Sequence variants of an antibody Fv against an ArsR family regulator

The target was an ArsR family transcriptional regulator from Pseudomonadota: MAITTIMNEHERLSILHCLAAMNDYGTNNSIIQSVCAQFGNNMTMDKIGSHLHWLEEQGLLKLDNHESYTLAYLTQRGMDVEQGRATQPGVKRPGPR

The starting Fv, numbered sequentially along each of its heavy and light chains, was: VH: EVQLVESGGGLVQPGRSLRLSCTASGFTSLILGDDWVRQAPGKGLEWVAEIKEEGDSYHTEYAESVKGRFTISRDDSKSIVYLQMNSLRTEDTALYYCTRTFLAFSPSGLHYAADVWGKGTTVTVSS VL: DIQMTQSPSSVSASVGDRVTITCRASQSVSKSLNWYQQKPGKAPKLLIYKASNLLSGVPSRFSGSGSGTDFTLTISSLQPEDFASYFCQQYLKGPLTFGGGTKVEME

Computed backbone of the complex, before any changes:
Amino acid sequence: MAITTIMNEHERLSILHCLAAMNDYGTNNSIIQSVCAQFGNNMTMDKIGSHLHWLEEQGLLKLDNHESYTLAYLTQRGMDVEQGRATQPGVKRPGPR
Amino acid sequence: EVQLVESGGGLVQPGRSLRLSCTASGFTSLILGDDWVRQAPGKGLEWVAEIKEEGDSYHTEYAESVKGRFTISRDDSKSIVYLQMNSLRTEDTALYYCTRTFLAFSPSGLHYAADVWGKGTTVTVSS
Amino acid sequence: DIQMTQSPSSVSASVGDRVTITCRASQSVSKSLNWYQQKPGKAPKLLIYKASNLLSGVPSRFSGSGSGTDFTLTISSLQPEDFASYFCQQYLKGPLTFGGGTKVEME
């Protein structure tokens, strides 16, 4: 239970880090899954979808849903949380660098 | 390291067609998209076309000046991006670059999208 | 389409000079702006992404600033290898568009 909560917080921060690395602060769910897996955060596409929905509900990103894929883009608050300038319960605080 | 090489340029008459190829090598990272950008002699850079990767269903976009005449496509099995140019006009005369945006992972743990550019291939449209 | 207006079109400068190049977008592009360097006969090279972030390996004498419609590239102390053309490029919205370029040449 505590481990599941910790994993969710890390996974959500990993998603924010992925989006922040993009030139326009956004990308599709397939790229998000691949990037997060590169850093040891292996997630099913269902879990990616769950996290993206949750993050949008918190106002950290916006979703643009298409027939076969989903685009996600950081909001200003999402950028602030990613950089540690703001906090969001349910998202791990970023470490130094 | 990532390298892009364009080919297929040449001298053609107005109204004719050419197909440019962009061959990629050395990639170990996630590809986000590919673009064609052109530069007329003594002029600035003009974006021509873009094709996204499989996660965006290979979505394409075109500059208004080429829409309906040019088609960008990709063959991932051969690591080649094509630009089919039909109904060429004298104003299409330019050096054509391909570019590729991909994720580069760094030792600092930060990753960013980076562009790589080919050397260009010259298209001359002249009667 | 978002038009990018770049000025000046050329500047004559000497080694050690401070050079400032501006780029204006016809509508807001937020921070979605790149700066490129292009030397004669070479492909463009990315210097700065997201308006102000220096690409790894780019000398610290280069800096970028701005948001929205007005952007600036500054070279704090021009070096001999910096004589080149410079282009801004927006990537917020397709079609991607470039400024007309600024040629930095030796006085």

All structures and outcomes were computed rather than measured, so every statement about binding is a prediction from a modelled interface.

The first step combined heavy G109W and light S32Y. Heavy Gly109 had only grazed target Phe39, and light Ser32 target Asn23 and Asp24. Predicted binding moved downward, and the starting design remained the parent sequence. The variant could not be placed reliably, so crowding by the new aromatic rings was only a possible explanation.

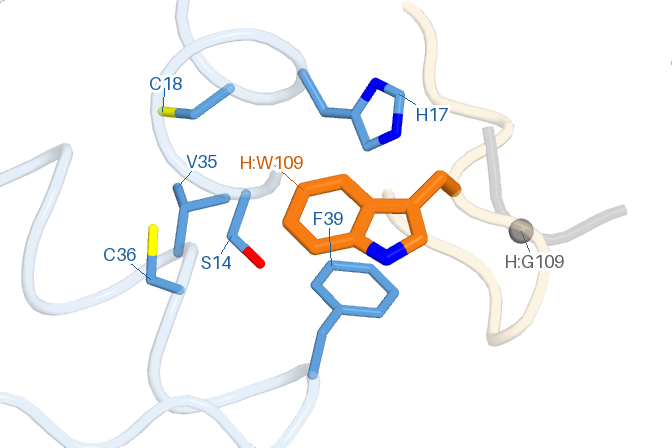
Heavy G109W near target His17, Val35 and Phe39, with the old side chain gray, the new one orange and target residues blue. The close-ups each come from a single predicted structure, whose polar contacts are dashed; a bond that most other predictions lack is treated as absent in the text.

The second step paired heavy H111Y with light Y91G. The histidine had rested against target Ala21, Val35 and Phe39, and the tyrosine against target Asn23. Following these edits, the complex was predicted to be less stable, and both were dropped. No dependable structure emerged to show whether the enlarged ring or the missing side chain was responsible.

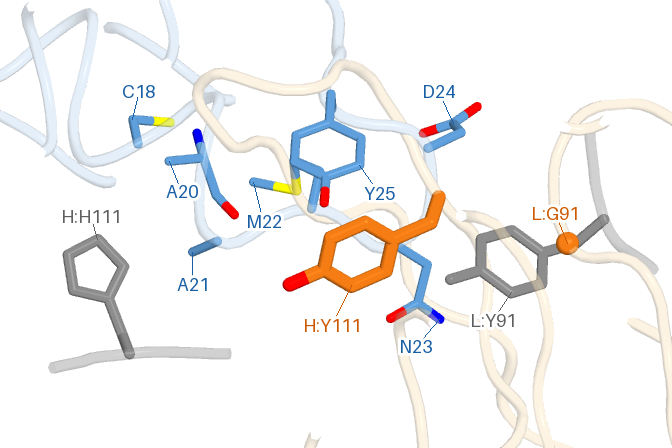
Heavy H111Y and light Y91G, laid onto the parent's pose, near target Ala21 and Asn23.

Next came heavy L30I and H111P. Heavy Leu30 had touched target Ser34, while heavy His111 occupied the patch of target Ala21, Val35 and Phe39. This binder far outperformed the parent sequence in predicted binding and replaced it. The isoleucine still met Ser34, and the proline retained Ala21 and Phe39. Elsewhere, heavy Leu32 reached target Met22 and heavy Leu110 reached target Arg97, although heavy Phe105 left target Phe39. A compact, nonpolar proline may have suited this hydrophobic helical surface, but neither edit was tested alone.

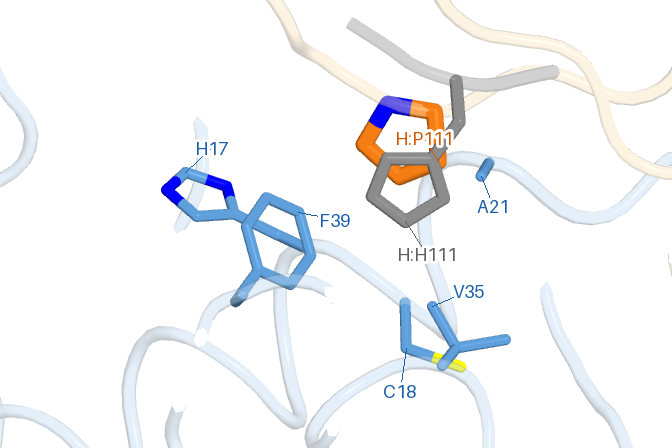
Heavy H111P among target Ala21, Val35 and Phe39.

The fourth step joined the reversal heavy I30L to heavy E53H. The isoleucine had contacted target Ser34, and the glutamate had hydrogen-bonded to target Asn28 while leaning on Ile31. The edits yielded a binder expected to grip far less firmly, and neither was kept. With its pose uncertain, the loss could not be assigned to either the altered branching or the removed carboxylate.

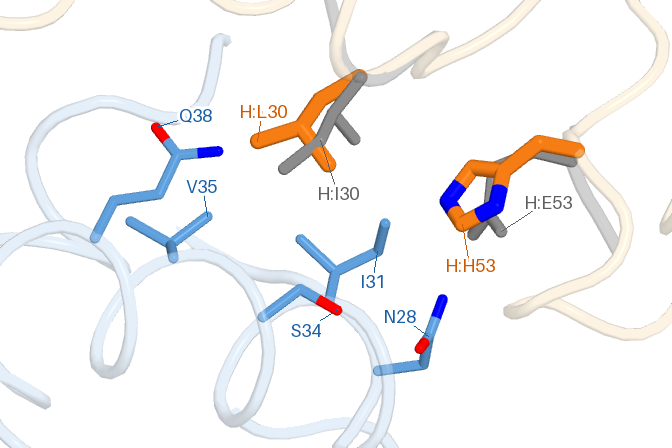
Heavy I30L and E53H, laid onto the parent's pose, near target Asn28, Ile31 and Ser34.

Heavy G55Q and L110Y followed. The glycine had skirted target Asn28, Ser30 and Tyr69, and the leucine had lain against target His17 and Arg97. Computationally, the variant bound much less favorably than the parent sequence, which was retained. No trustworthy pose was obtained. Both edits added bulk, and replacing glycine also restricts the backbone, so either loop might have lost its fit.

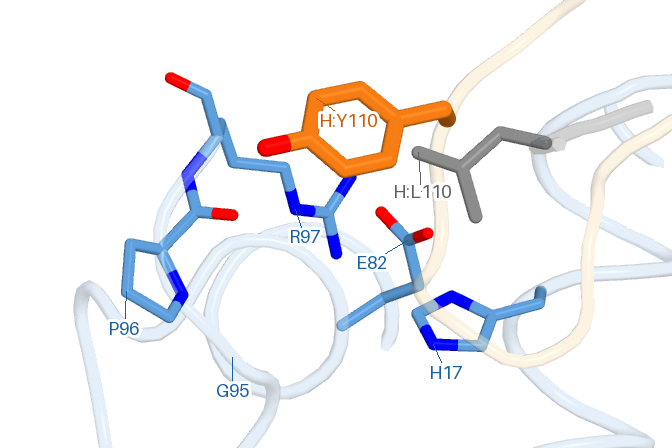
Heavy L110Y, laid onto the parent's pose, near target His17 and Arg97.

The sixth step made a single edit, heavy L32N, at a CDR-H1 leucine in contact with target Met22 and Ile31. Predicted binding fell steeply, and the leucine stayed. Although the variant's placement was unresolved, the result suggested that these two nonpolar target side chains favored a hydrophobic partner, since burying an amide without hydrogen bonds is costly.

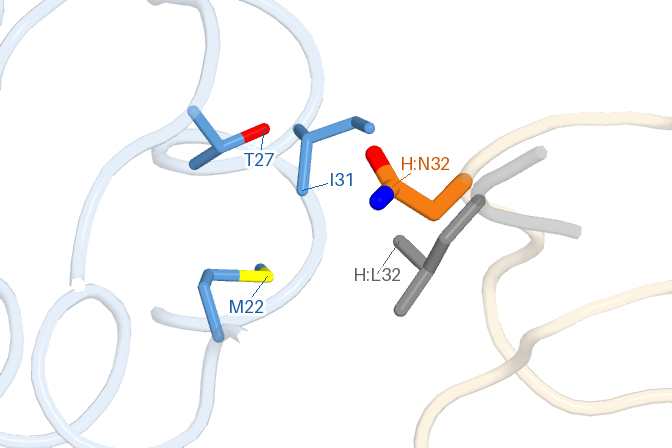
Heavy L32N beside target Met22, Thr27 and Ile31.

The seventh step introduced light K50N and Y91H. The lysine had hydrogen-bonded to the target backbone at Ala20 and Met22 and touched Tyr25, while the tyrosine had met target Asn23. After these edits, the modelled complex was about equally stable, and the parent sequence stood. The asparagine made no lasting contact, and light Ser32 lost its bond to the target Asn23 backbone. However, the histidine touched and hydrogen-bonded to Asn23, its backbone bonded to that of target Asp24, and light Leu92 reached Tyr25. Gains and losses plausibly cancelled.

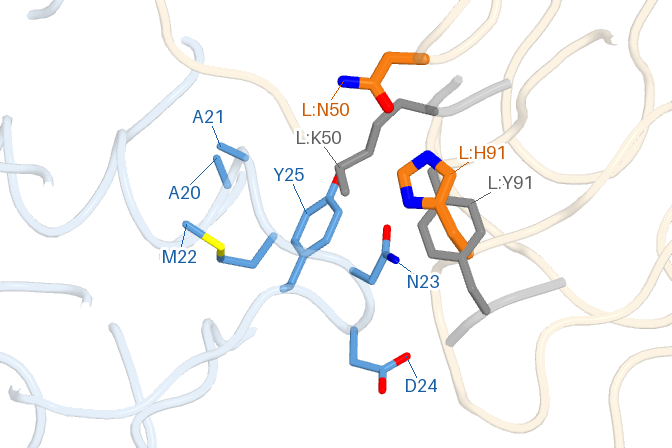
Light K50N and Y91H along target Ala20 to Tyr25.

Heavy A113S altered a CDR-H3 alanine whose backbone was hydrogen-bonded to that of target Ala21. This binder outperformed the parent sequence in the prediction, and the edit was carried forward. Serine preserved the existing bond and added one from its hydroxyl to the Ala21 backbone. The gain probably arose because the main chain already held this small donor close to an acceptor.

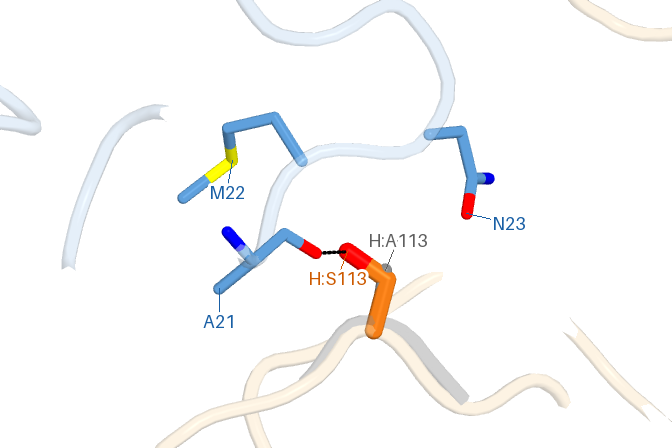
Heavy A113S beside target Ala21, Met22 and Asn23.

The ninth step, heavy S57R, lengthened a residue that had brushed target Ser68 and Tyr69. It gave a binder predicted to hold about as firmly as the parent sequence, and was not adopted. Arginine hydrogen-bonded to the side chain and backbone of Ser68 and lay against Tyr69. The cost of ordering and desolvating a long, charged side chain may have offset these contacts.

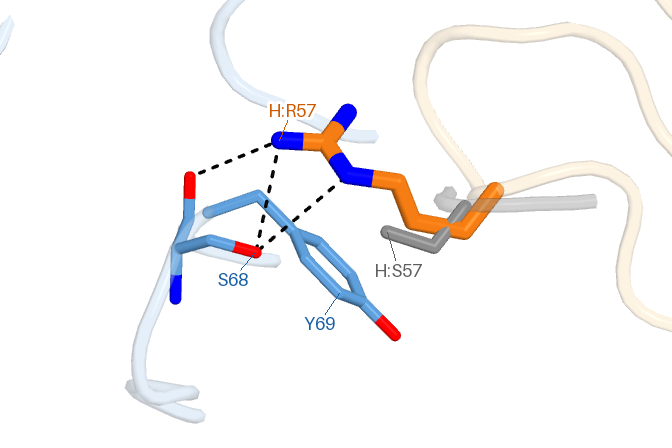
Heavy S57R beside target Ser68 and Tyr69.

Heavy E53R was then combined with light S32A. The glutamate had engaged target Asn28 and Ile31, and the serine had hydrogen-bonded to the target Asn23 backbone. In the computation, the variant bound far less favorably and was set aside. Arginine bonded to Asn28 only through its own backbone, and alanine scarcely reached target Asn23 and Tyr25. Heavy Asp56 also lost its bond to Asn28, although heavy Glu54 met target Tyr69. The large cationic residue may have disturbed the polar network around Asn28, but its effect was not isolated.

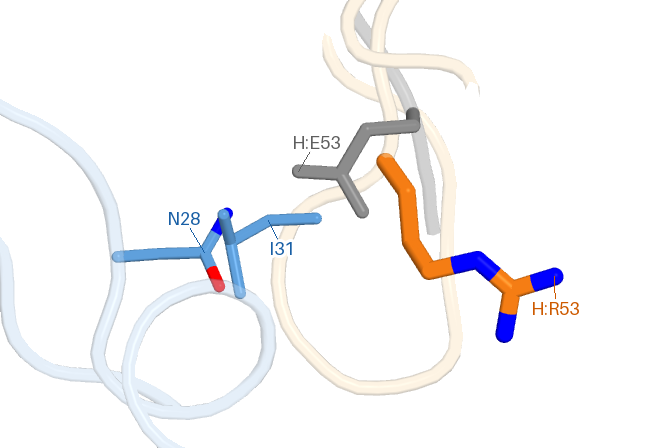
Heavy E53R beside target Asn28 and Ile31.

The eleventh step brought heavy L103I and light Y91L, at residues that had touched target Val35 and Asn23, respectively. Predicted binding rose steeply, and the variant became the parent sequence. The isoleucine spanned target Met22 and Val35, while the new leucine stayed on Asn23. In addition, heavy Ile30 gained target Gln38, heavy Phe105 regained target Phe39, and heavy Pro111 gained target Val35. This suggested closer seating against the target helices, though the credit belonged to the pair.

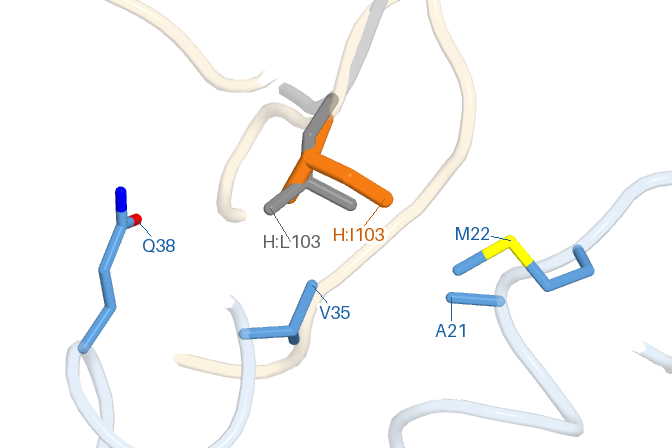
Heavy L103I among target Met22, Val35 and Gln38.

Heavy D56L replaced an aspartate that had touched and hydrogen-bonded to target Asn28. Following the edit, the complex was predicted to be about as stable as before, and aspartate was retained. Leucine left Asn28 and settled against target Leu71, apparently exchanging a polar interaction for a hydrophobic one of similar worth.

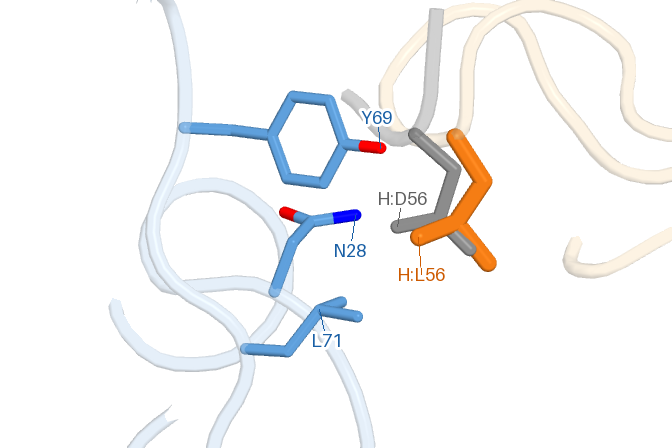
Heavy D56L near target Asn28, Tyr69 and Leu71.

The thirteenth step combined heavy E53N and light S32K, replacing hydrogen-bond partners of target Asn28 and the target Asn23 backbone, respectively. This binder fell far short of the parent sequence in predicted binding and was discarded. The asparagine still touched target Ile31 but no longer bonded to Asn28. The lysine bonded to the target Met22 backbone and contacted Asn23 and Tyr25, while light Ser30 and Lys31 lost their interactions with Tyr25. Lysine may have displaced its own loop, although the heavy-chain edit could also have contributed.

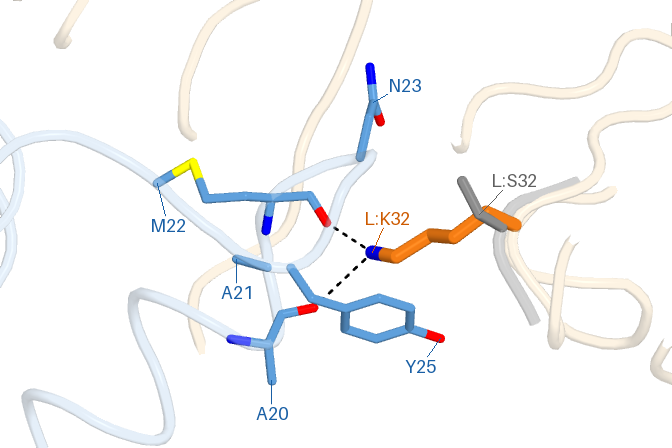
Light S32K near target Met22, Asn23 and Tyr25.

Heavy I30W enlarged a residue lying against target Ser34, Val35 and Gln38. The edit yielded a binder expected to grip less firmly, so isoleucine remained. Tryptophan kept those partners and hydrogen-bonded to Ser34, while heavy Phe105 gained target Val35 and light Ser30 lost target Tyr25. The local contacts did not explain the decline.

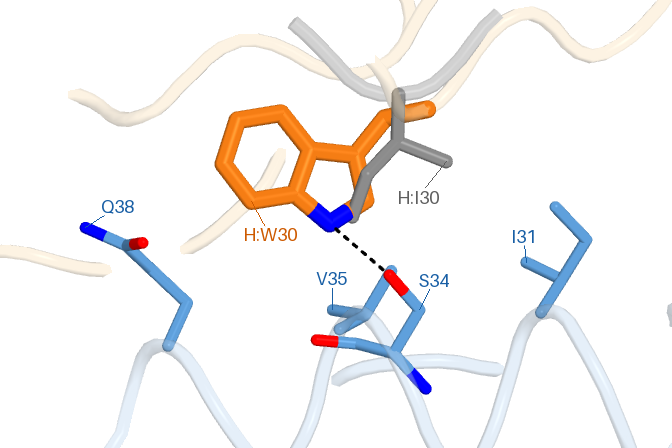
Heavy I30W beside target Ser34, Val35 and Gln38.

The fifteenth step paired heavy P111L with light S32A. Proline had contacted target His17, Ala21, Val35 and Phe39, and serine had bonded to the target Asn23 backbone. Computationally, the variant bound comparably to the parent sequence, which was kept. Leucine covered the same patch except for His17, which heavy Leu110 also lost, and alanine made only glancing contact with target Asn23 and Tyr25. Another aliphatic residue thus seemed acceptable at heavy position 111, and the tolerance of light S32A here pointed to heavy E53R as the likelier cause of the loss in the tenth step.

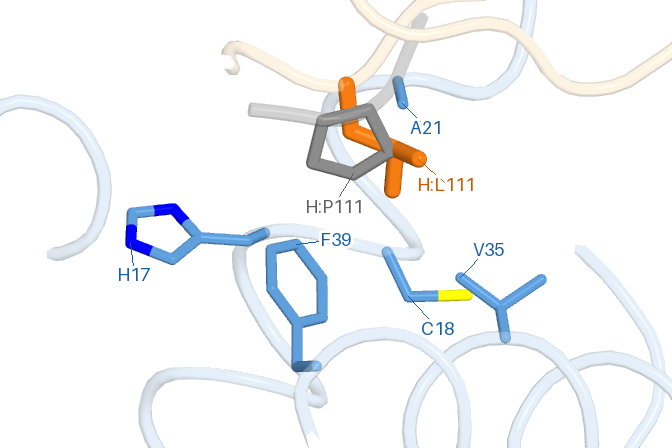
Heavy P111L among target His17, Ala21, Val35 and Phe39.

Heavy E53I and A104R came next. The glutamate had engaged target Asn28 and Ile31, whereas the alanine had no persistent target contact. Predicted binding showed no clear shift, and the parent sequence was unchanged. Isoleucine kept Ile31 without bonding to Asn28, and arginine found no steady partner. The glutamate's hydrogen bond therefore appeared replaceable, perhaps because a nonpolar side chain against Ile31 compensated.

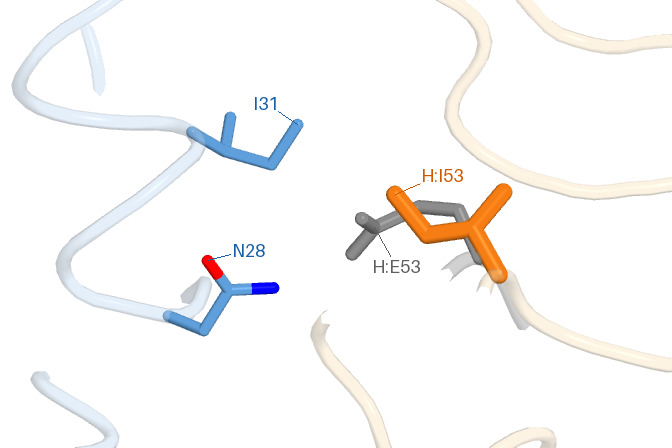
Heavy E53I beside target Asn28 and Ile31.

The seventeenth step combined heavy D115I, at an aspartate without steady target contact, and light S30L, at a serine touching target Tyr25. With these edits, the modelled complex was about equally stable, and neither was adopted. Isoleucine likewise did not engage the target. Leucine kept Tyr25 and reached target Met79, but heavy Ile103 lost target Met22, possibly balancing that gain.

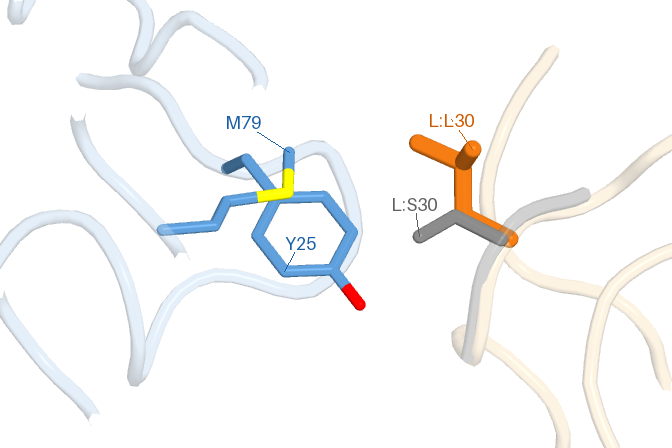
Light S30L beside target Tyr25 and Met79.

The highest-ranked design was that of the eleventh step, predicted to bind far better than the start. It carried heavy L30I, L103I, H111P and A113S with light Y91L: VH: EVQLVESGGGLVQPGRSLRLSCTASGFTSIILGDDWVRQAPGKGLEWVAEIKEEGDSYHTEYAESVKGRFTISRDDSKSIVYLQMNSLRTEDTALYYCTRTFIAFSPSGLPYSADVWGKGTTVTVSS VL: DIQMTQSPSSVSASVGDRVTITCRASQSVSKSLNWYQQKPGKAPKLLIYKASNLLSGVPSRFSGSGSGTDFTLTISSLQPEDFASYFCQQLLKGPLTFGGGTKVEME

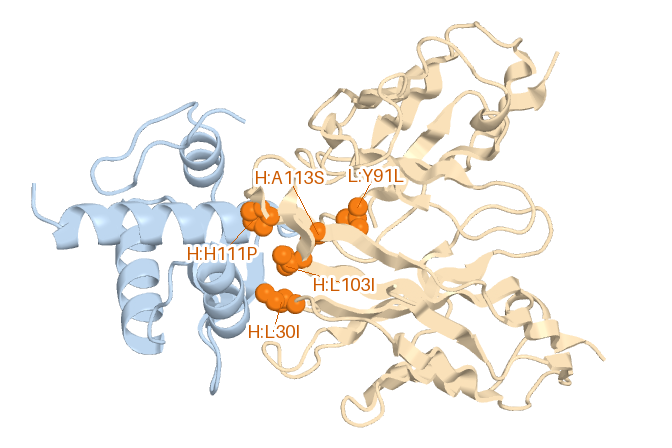
The final complex, with the target pale blue, the binder pale orange and side chains differing from the start as orange spheres.

Overall, the predictions favored nonpolar side chains against the target helices and neighboring Met22. Heavy Ile30, Leu32, Ile103 and Pro111 together covered target Ala21, Met22, Ile31, Ser34 and Val35, with heavy Phe105 on target Gln38 and Phe39 and heavy Leu110 on target His17 and Arg97. A small hydrogen-bond donor, heavy Ser113, was preferred over alanine beside the target Ala21 backbone. Heavy Glu53, Gly55 and Asp56 bonded to target Asn28, although variants with an aliphatic residue in place of either acid were tolerated. Light residues 30 to 32, Lys50, Leu91 and Leu92 held the target stretch from Ala20 to Tyr25 through hydrogen bonds and packing.

The predictions disfavored a polar amide at heavy position 32 and tryptophan at heavy position 30. Less certainly, because the edits were paired, they also disfavored tryptophan at heavy 109, tyrosine at heavy 110 or 111, histidine, arginine or asparagine at heavy 53, and large residues at light 32. Extra contacts with target Ser68 or Met79 brought no net predicted benefit, and the favored designs instead combined close aliphatic packing with hydrogen bonds to the target backbone.